The target is an outer membrane protein beta-barrel domain-containing protein from Bacteroidales.

Target sequence: MKKFIYAAALLLMLATVKTHAQTFMDRVHFEFSAGTGMENKGITPVDFSFKSQVEFVSIAYLFVTVEDNISLYKNKEVKTYYNGVSLGGGLGVKLLDGVKSIHALDVRAKALSSVGCPSWNRSSYDISLAWYLRSYRFSPVVELGYRFIDSHTSGLSNCGNAFLSIGFRY

Starting binder sequence: SSKKEHHQMALFGNLMFQYFTLIQARQDAEDKGDEKLKQEIEDHMDELKKQMANIPKMSEKELAKTMTEMAKKFIPIIKKVMALND

Modelled complex:
């Protein structure tokens, strides 16, 4: 993990230096969102996400993300929650690039991993669709997708959730 | 929002990413006992904080200049950190 983070940071900063900085800044976007998903195995997710996105070609971007993951657990006798922070990244592909429209529709894939000392240690893998208004600097965004969770905590099994999130893209 | 505001956020994100990376790098330098590299990392972290606080006052030209200069200073530091793990 450390080698990957350092290599990614090095490559990003080399790109910053090699590219005209003002052009690079035009290609960076930020996204804040909050979402939830369908209950599975007694667990309902509530996730808060921050993404930093860099468009590297006209149809595609890379992003890094940090999430605050809150998992609400309920069965007949027990109500509790699990909390953690995840770090990850992914790729977005613009389906409407080259189409004359204010709407954008992107397919996204991302992978995240728990960091620090979470009460639920896990990795997750998402595939999703994101809708936003591409002519606007500040736009609402809606994301619908599916998250596969690979659990690393004894007593918490692997699962998956369809999810819906809303937020802003800047 | 203006183009300048977008560039302010882009610079902030770039500098914050450097800063978070250096939190881990500082720990690695400490673990290896490389006090000179640790101090170099801490000095750059301090400069990143100063530049981030100054962003609201920067012109478009200053935003671009700062992004390039801070990236140029970061590169040799992270190369040294990567060499610790070889």
């Amino acid at each position: 993990m450390k080698k990957f983070i350092y290599a990614a940071a090095l490559l990003l900063m080399l790109a910053t230096v090699k590219t005209h900085a003002q052009t690079f800044m035009d290609r960076v976007h930020f996204e804040f969102s909050a979402g939830t998903g369908m209950e599975n195995k007694g667990i309902t997710p509530v996730d808060f996400s921050f993404k930093s996105q860099v468009e590297f070609v006209s149809i595609a971007y890379l992003f890094v993300t940090v999430e605050d993951n809150i998992s609400l657990y309920k069965n007949k006798e027990v109500k509790t929650y699990y909390n953690g922070v995840s770090l990850g990244g992914g790729l977005g592909v613009k389906l409407l690039d080259g189409v004359k429209s204010i709407h954008a529709l992107d397919v996204r894939a991302k992978a995240l991993s728990s960091v620090g000392c979470p009460s639920w240690n896990r990795s997750s893998y998402d595939i999703s669709l994101a809708w936003y208004l591409r002519s606007y600097r500040f736009s609402p965004v809606v994301e619908l997708g599916y998250r596969f969770i690979d659990s690393h905590t004894s007593g918490l099994s692997n699962c998956g959730n369809a999810f819906l999130s809303i937020g802003f893209r800047y | 929002s203006s183009k300048k505001e977008h560039h302010q956020m882009a610079l902030f994100g770039n500098l914050m990413f450097q800063y978070f990376t250096l939190i881990q790098a500082r720990q690695d330098a400490e673990d290896k006992g490389d006090e000179k590299l640790k101090q170099e990392i801490e000095d750059h972290m301090d400069e990143l904080k100063k530049q981030m606080a100054n962003i609201p006052k920067m012109s478009e030209k200053e935003l671009a200049k700062t992004m390039t200069e801070m990236a140029k200073k970061f590169i040799p530091i992270i190369k040294k950190v990567m060499a610790l793990n070889d």

Every structure and change in binding described here is predicted, not measured.

## Trial 1: Q24M

The binder's Gln24, on helix 1, rests against target Lys2 and Tyr6. With Q24M, the binder is predicted to bind just as tightly. Methionine keeps both contacts and adds target Ile5, without evident benefit. The starting design remains the running best.

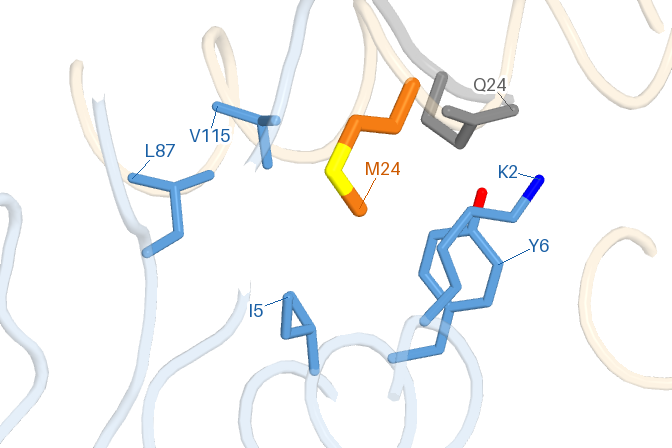
Q24M near target Lys2, Ile5 and Tyr6, with the old side chain gray, the new one orange and target residues blue. Only one of the repeated predictions is pictured each time, with dashes for its possible hydrogen bonds; the discussion ignores those that don't recur across predictions.

## Trial 2: S1F, K72Q, M82I

Binder Ser1 grazes target Tyr170, Lys72 meets target Val17, and Met82 covers target Tyr6, Ala7 and Leu10. In the modelled complex, this variant binds about as favorably as the running best. Phenylalanine settles against Tyr170, glutamine keeps Val17 and isoleucine loses Ala7.

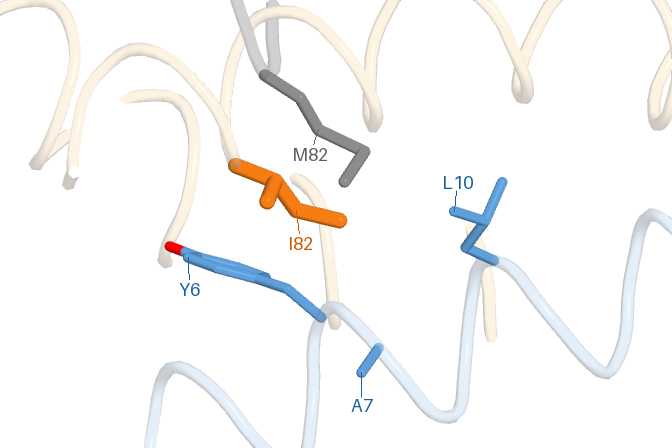
M82I beside target Tyr6, Ala7 and Leu10.

## Trial 3: S1A, E60R, L63F

Binder Ser1, Glu60 and Leu63 only brush target Tyr170, Gln22 and Met25, respectively. The predicted verdict is an equivalent binder. Alanine contacts Tyr170 and phenylalanine Met25, while arginine finds no stable partner. These peripheral contacts seem to matter little.

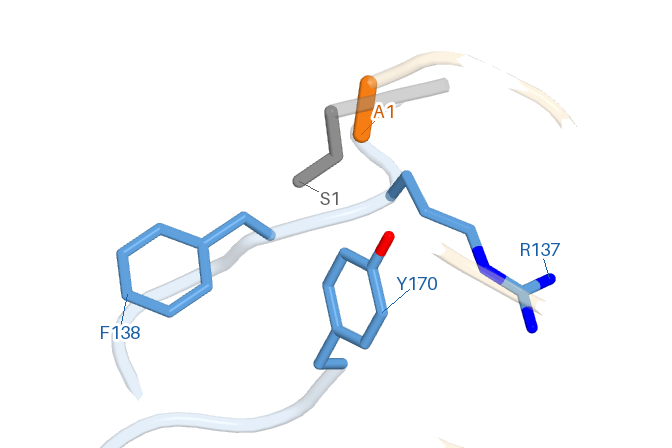
S1A near target Arg137, Phe138 and Tyr170.

## Trial 4: H6D, G13W, I75Y

Binder His6 hydrogen-bonds to target Met25, Val28, Arg137 and Tyr170, Gly13 has no lasting contact, and Ile75 lies against target Leu10, Met13 and Leu14. With these mutations, the binder is predicted to bind far less tightly. Its placement is uncertain, so crowding by the larger rings, or a poorly accommodated charge, is only a guess.

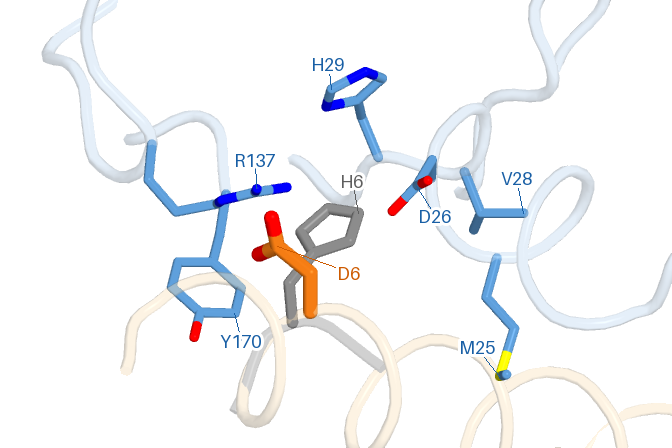
H6D overlaid on the earlier design's pose, near target Met25, Val28, Arg137 and Tyr170.

## Trial 5: H7E, T21I

Binder His7 touches target Gln22 and Met25 and hydrogen-bonds to Asp26; binder Thr21 meets target Tyr6. The modelled variant binds less favorably than the running best, with no reliable pose. Glutamate may repel Asp26, but neither mutation is tested alone.

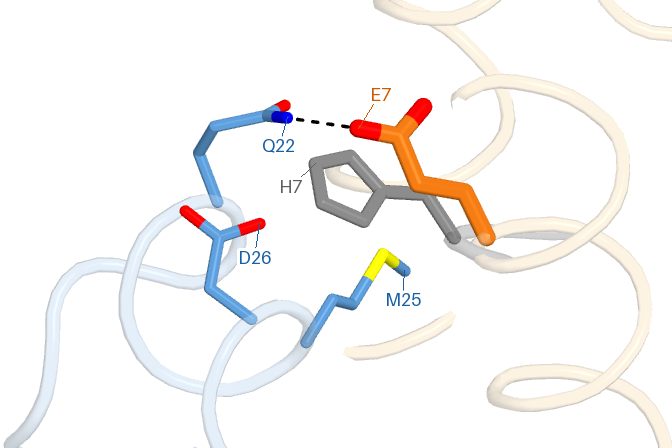
H7E near target Gln22, Met25 and Asp26.

## Trial 6: M82I

Binder Met82, on helix 3, spans target Tyr6, Ala7 and Leu10. The computed verdict for M82I is an equivalent binder. Isoleucine retains Tyr6 and Leu10, suggesting that the Ala7 contact is dispensable.

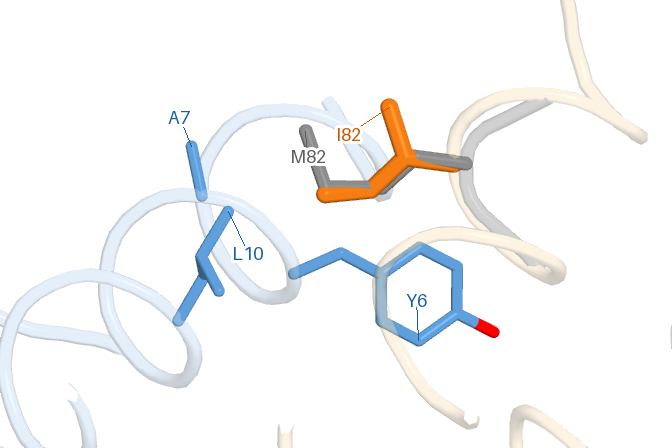
M82I beside target Tyr6, Ala7 and Leu10, with the old binder overlaid on the new pose.

## Trial 7: H6R, F20I, Q24M

Binder His6 holds its hydrogen-bond network, Phe20 lacks a stable partner, and Gln24 touches target Lys2 and Tyr6. With these mutations, the binder is predicted to bind more tightly, and all three carry forward.

Arginine gives up that network, but isoleucine reaches target Phe50, Val64 and Val66, and methionine contacts Ile5, Tyr6 and Leu87. Binder Phe12 and Met16 also gain Phe50, and the Gly13 backbone bonds to target Ser52. Covering these largely hydrophobic strands plausibly explains the gain, though no single mutation can be credited.

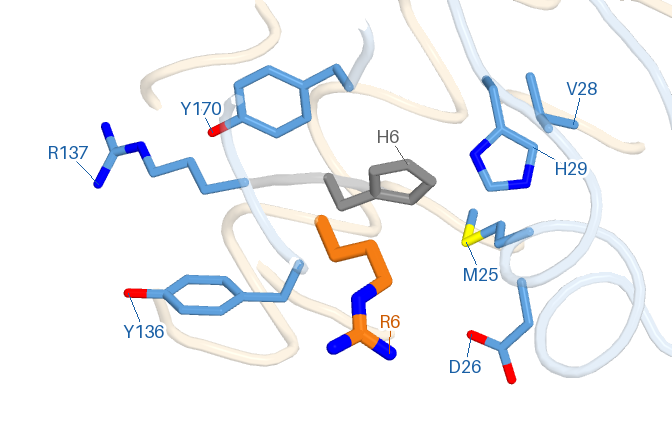
H6R near target Asp26, Tyr136, Arg137 and Tyr170.

## Trial 8: I20S, D31E, E60M

Binder Ile20 sits on target Phe50, Val64 and Val66; binder Asp31 and Glu60 make no persistent contact. In the predicted complex, the variant binds far less favorably than the running best. Serine touches only target Leu87, and binder Phe12, Gly13 and Met16 lose strand contacts. The other mutations hardly engage the target, making I20S the likeliest cause.

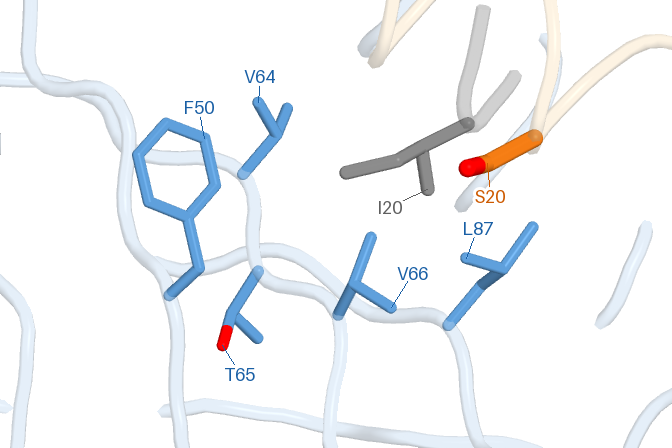
I20S near target Phe50, Val64, Val66 and Leu87.

## Trial 9: S2K

Binder Ser2, at the start of helix 1, has no regular target partner. The predicted verdict is an improved binder, and S2K is kept. Lysine lies against target Arg137; since both are positive, this contact does not readily explain the gain.

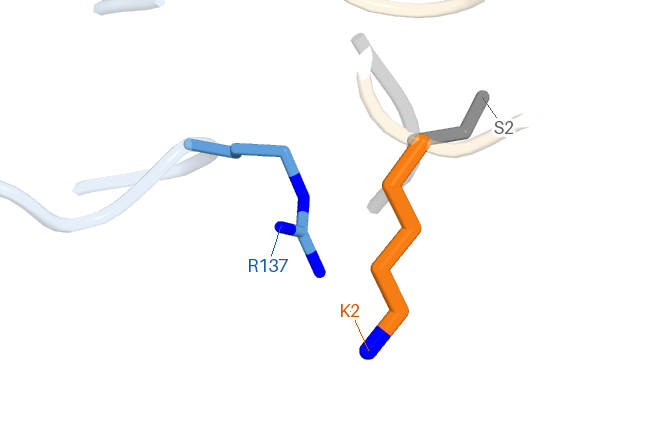
S2K beside target Arg137.

## Trial 10: N14Q, F17L, T21I

Binder Asn14 touches target Met13, and Thr21 touches target Tyr6. Binder Phe17 bridges the target's helix (Ala9, Leu12) and strands (Ser52, Val54, Phe63, Val64). With these mutations, predicted binding is much weaker. Leucine keeps only Ser52 and Val64, glutamine bonds to Ser52, and isoleucine adds Ala9. Binder Phe12 loses target Phe30 and Phe50, suggesting that helix 1 seats less well.

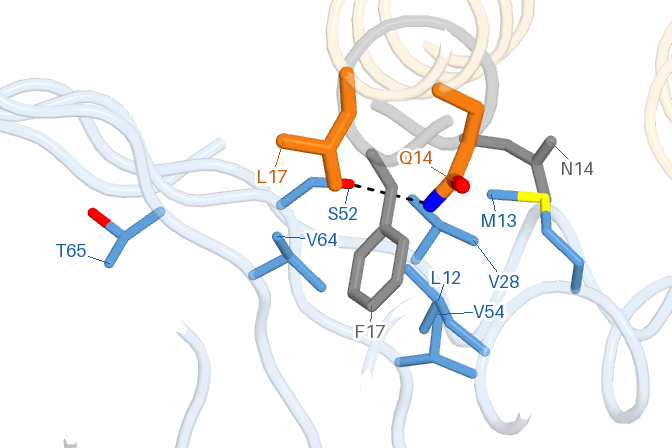
F17L and N14Q near target Leu12, Met13, Ser52 and Val64.

## Trial 11: F17L

Only binder Phe17, between the target's helix and strands, changes here. The modelled F17L variant binds far less favorably than the running best. Leucine may underfill the space in this design, but there is no trustworthy pose to confirm it.

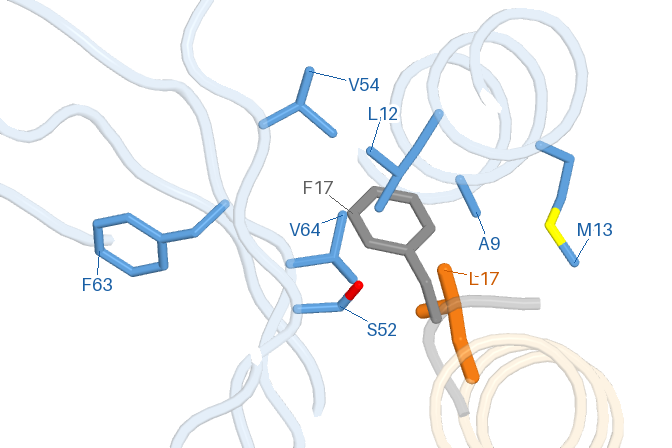
F17L among target Ala9, Leu12, Ser52, Val54 and Val64.

## Trial 12: N14Q, F17L

This pair replaces binder Asn14, beside target Met13, and the bridging Phe17. The computed verdict is a severely impaired binder. Glutamine keeps Met13 and hydrogen-bonds to target Thr16, while leucine retains only target Val64. The added bond apparently cannot offset poorer packing.

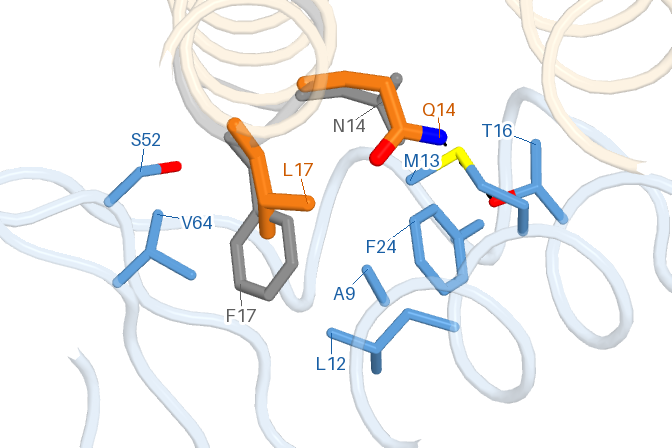
F17L and N14Q near target Met13, Thr16 and Val64.

## Trial 13: N14Q

Binder Asn14, against target Met13, is lengthened by one carbon. With N14Q alone, the binder is expected to bind far less tightly. Glutamine again bonds to target Thr16, but binder Phe12 and Gly13 lose their strand contacts. The longer side chain may push helix 1 away from the strands.

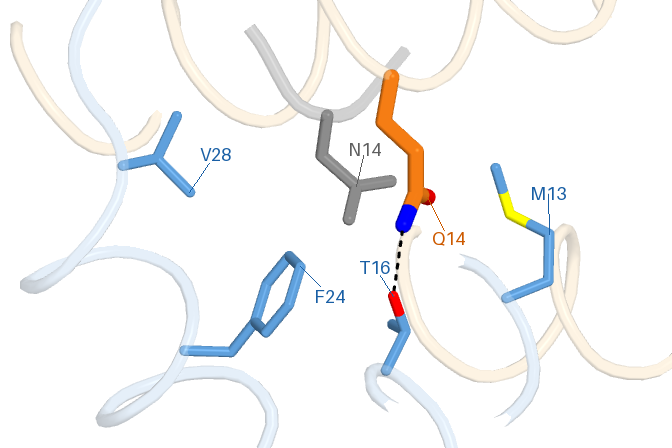
N14Q among target Met13, Thr16, Phe24 and Val28.

## Trial 14: L63F, K72R

Binder Leu63 skims target Met25, and Lys72 rests on target Val17. In the computed complex, the variant binds less favorably than the running best. Phenylalanine engages Met25 and arginine keeps Val17, so the contacts leave the loss unexplained.

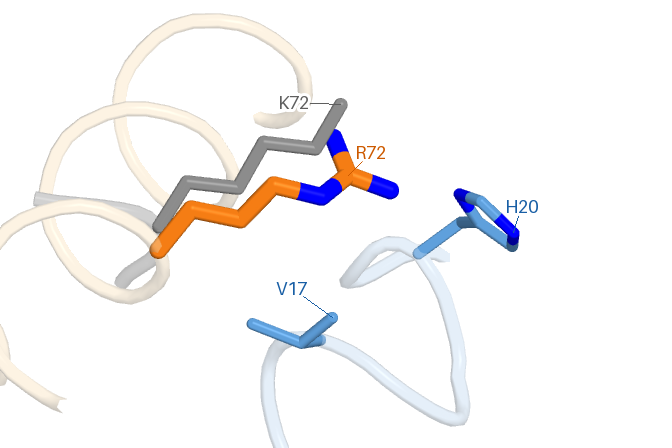
K72R near target Val17 and His20.

## Trial 15: F12I, K79H, M82R

Binder Phe12 meets target Phe30 and Phe50, Lys79 meets target Leu10, and Met82 covers target Tyr6, Ala7 and Leu10. The predicted verdict is a greatly impaired binder. Isoleucine loses both aromatic partners, histidine keeps Leu10, and arginine holds only Tyr6. Lost hydrophobic packing at binder position 12, 82 or both is the probable cause.

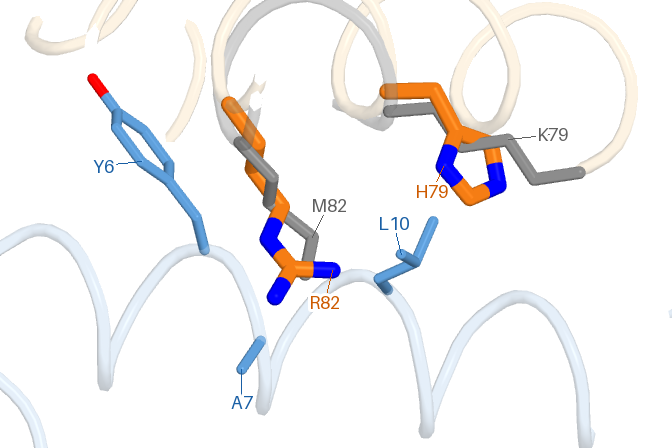
M82R and K79H beside target Tyr6, Ala7 and Leu10.

## Trial 16: N14G, D86L

Binder Asn14 contacts target Met13, and the terminal Asp86 forms a salt bridge with target Lys3. With N14G and D86L, the binder is predicted to bind far more tightly, and both carry forward.

Glycine lightly touches target Phe24 and Val28, leucine has no lasting contact, and binder Met67 trades target Thr16 for Phe24. Relief of crowding at position 14 would fit the N14Q result, although a contribution from D86L cannot be excluded.

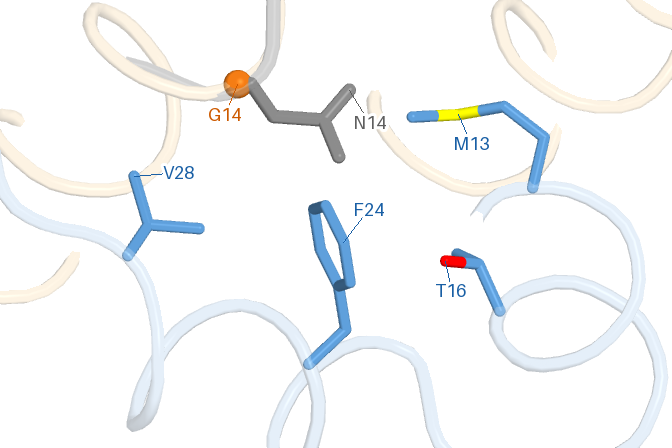
N14G among target Met13, Thr16, Phe24 and Val28.

## Trial 17: F17L

Binder Phe17 now touches target Ala9, Leu12, Met13, Ser52, Val54, Leu62 and Val64. The modelled F17L variant binds about as favorably as the running best, which keeps Phe17. Leucine contacts only Val64, so packing does not explain the tolerance. Given trial 11, the cost of F17L seems to depend on the rest of the binder, perhaps on nearby Gly14.

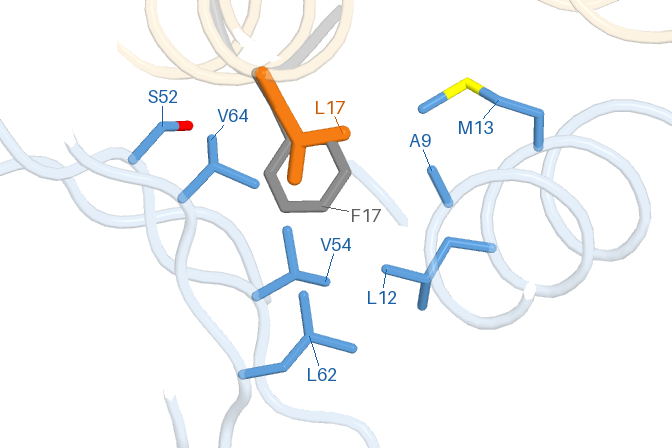
F17L among target Ala9, Leu12, Met13, Leu62 and Val64.

## Trial 18: A64L, A71F, I78L

On helix 3, binder Ala64 grazes target Ala21 and Met25, Ala71 meets target Met13 and Thr16, and Ile78 meets target Tyr6 and Leu10. The predicted verdict is an impaired binder. Leu64 packs more extensively, Phe71 swaps Thr16 for target Phe24, and Leu78 swaps Tyr6 for target Ala9. Binder Phe17, Gln18 and Met67 lose contacts, suggesting that the added bulk disturbs the fit.

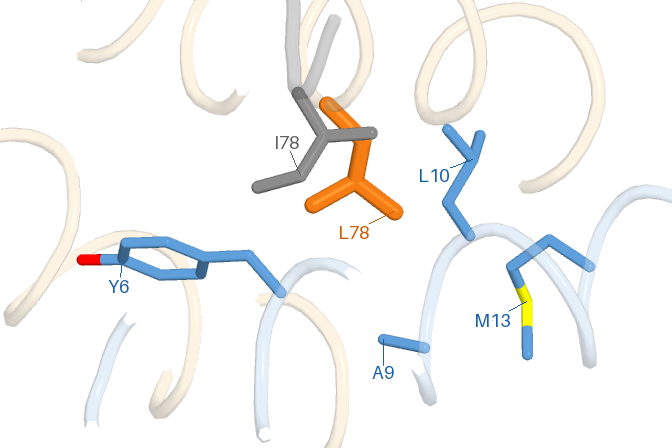
I78L near target Tyr6, Ala9, Leu10 and Met13.

## What the target wants

The overall best design carries S2K, H6R, N14G, F20I, Q24M and D86L. It has a confidently modelled interface and is predicted to bind far better than the start.

Final binder sequence: SKKKERHQMALFGGLMFQYITLIMARQDAEDKGDEKLKQEIEDHMDELKKQMANIPKMSEKELAKTMTEMAKKFIPIIKKVMALNL

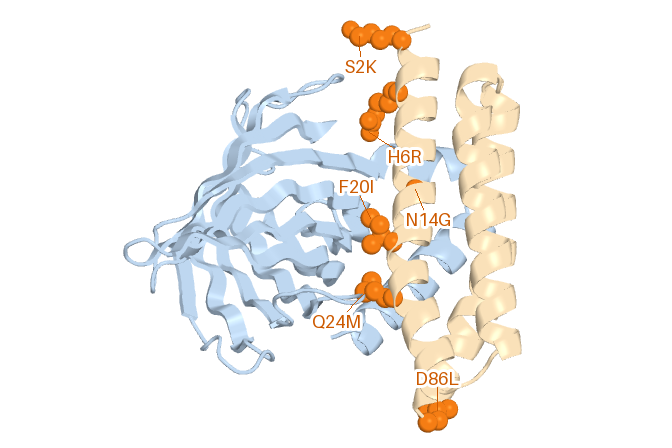
The final complex, with the target pale blue, the binder pale orange and side chains that differ from the start as orange spheres.

The predictions favor a largely hydrophobic face that engages both the target's N-terminal helix and its strands. On binder helix 1, Phe12, Met16 and Ile20 cover target Phe50, Gly13 offers its backbone to target Ser52, and Phe17 and Met24 bridge helix and strands. Glycine appears to suit position 14 best, and leucine at 17 is tolerated only after N14G and D86L. His7 supplies a hydrogen bond to target Asp26, and lysine is favored at binder position 2 for unclear reasons.

On binder helix 3, the predictions favor keeping Ala71 small and Ile75, Ile78 and position 82 aliphatic against target Tyr6, Leu10 and Met13. They disfavor glutamine at binder position 14, despite its hydrogen bond. On the weaker evidence of combined mutations, they also disfavor acids at 6 and 7, loss of the ring at 12, a small polar residue at 20, charge at 82, and large rings at 13, 71 and 75.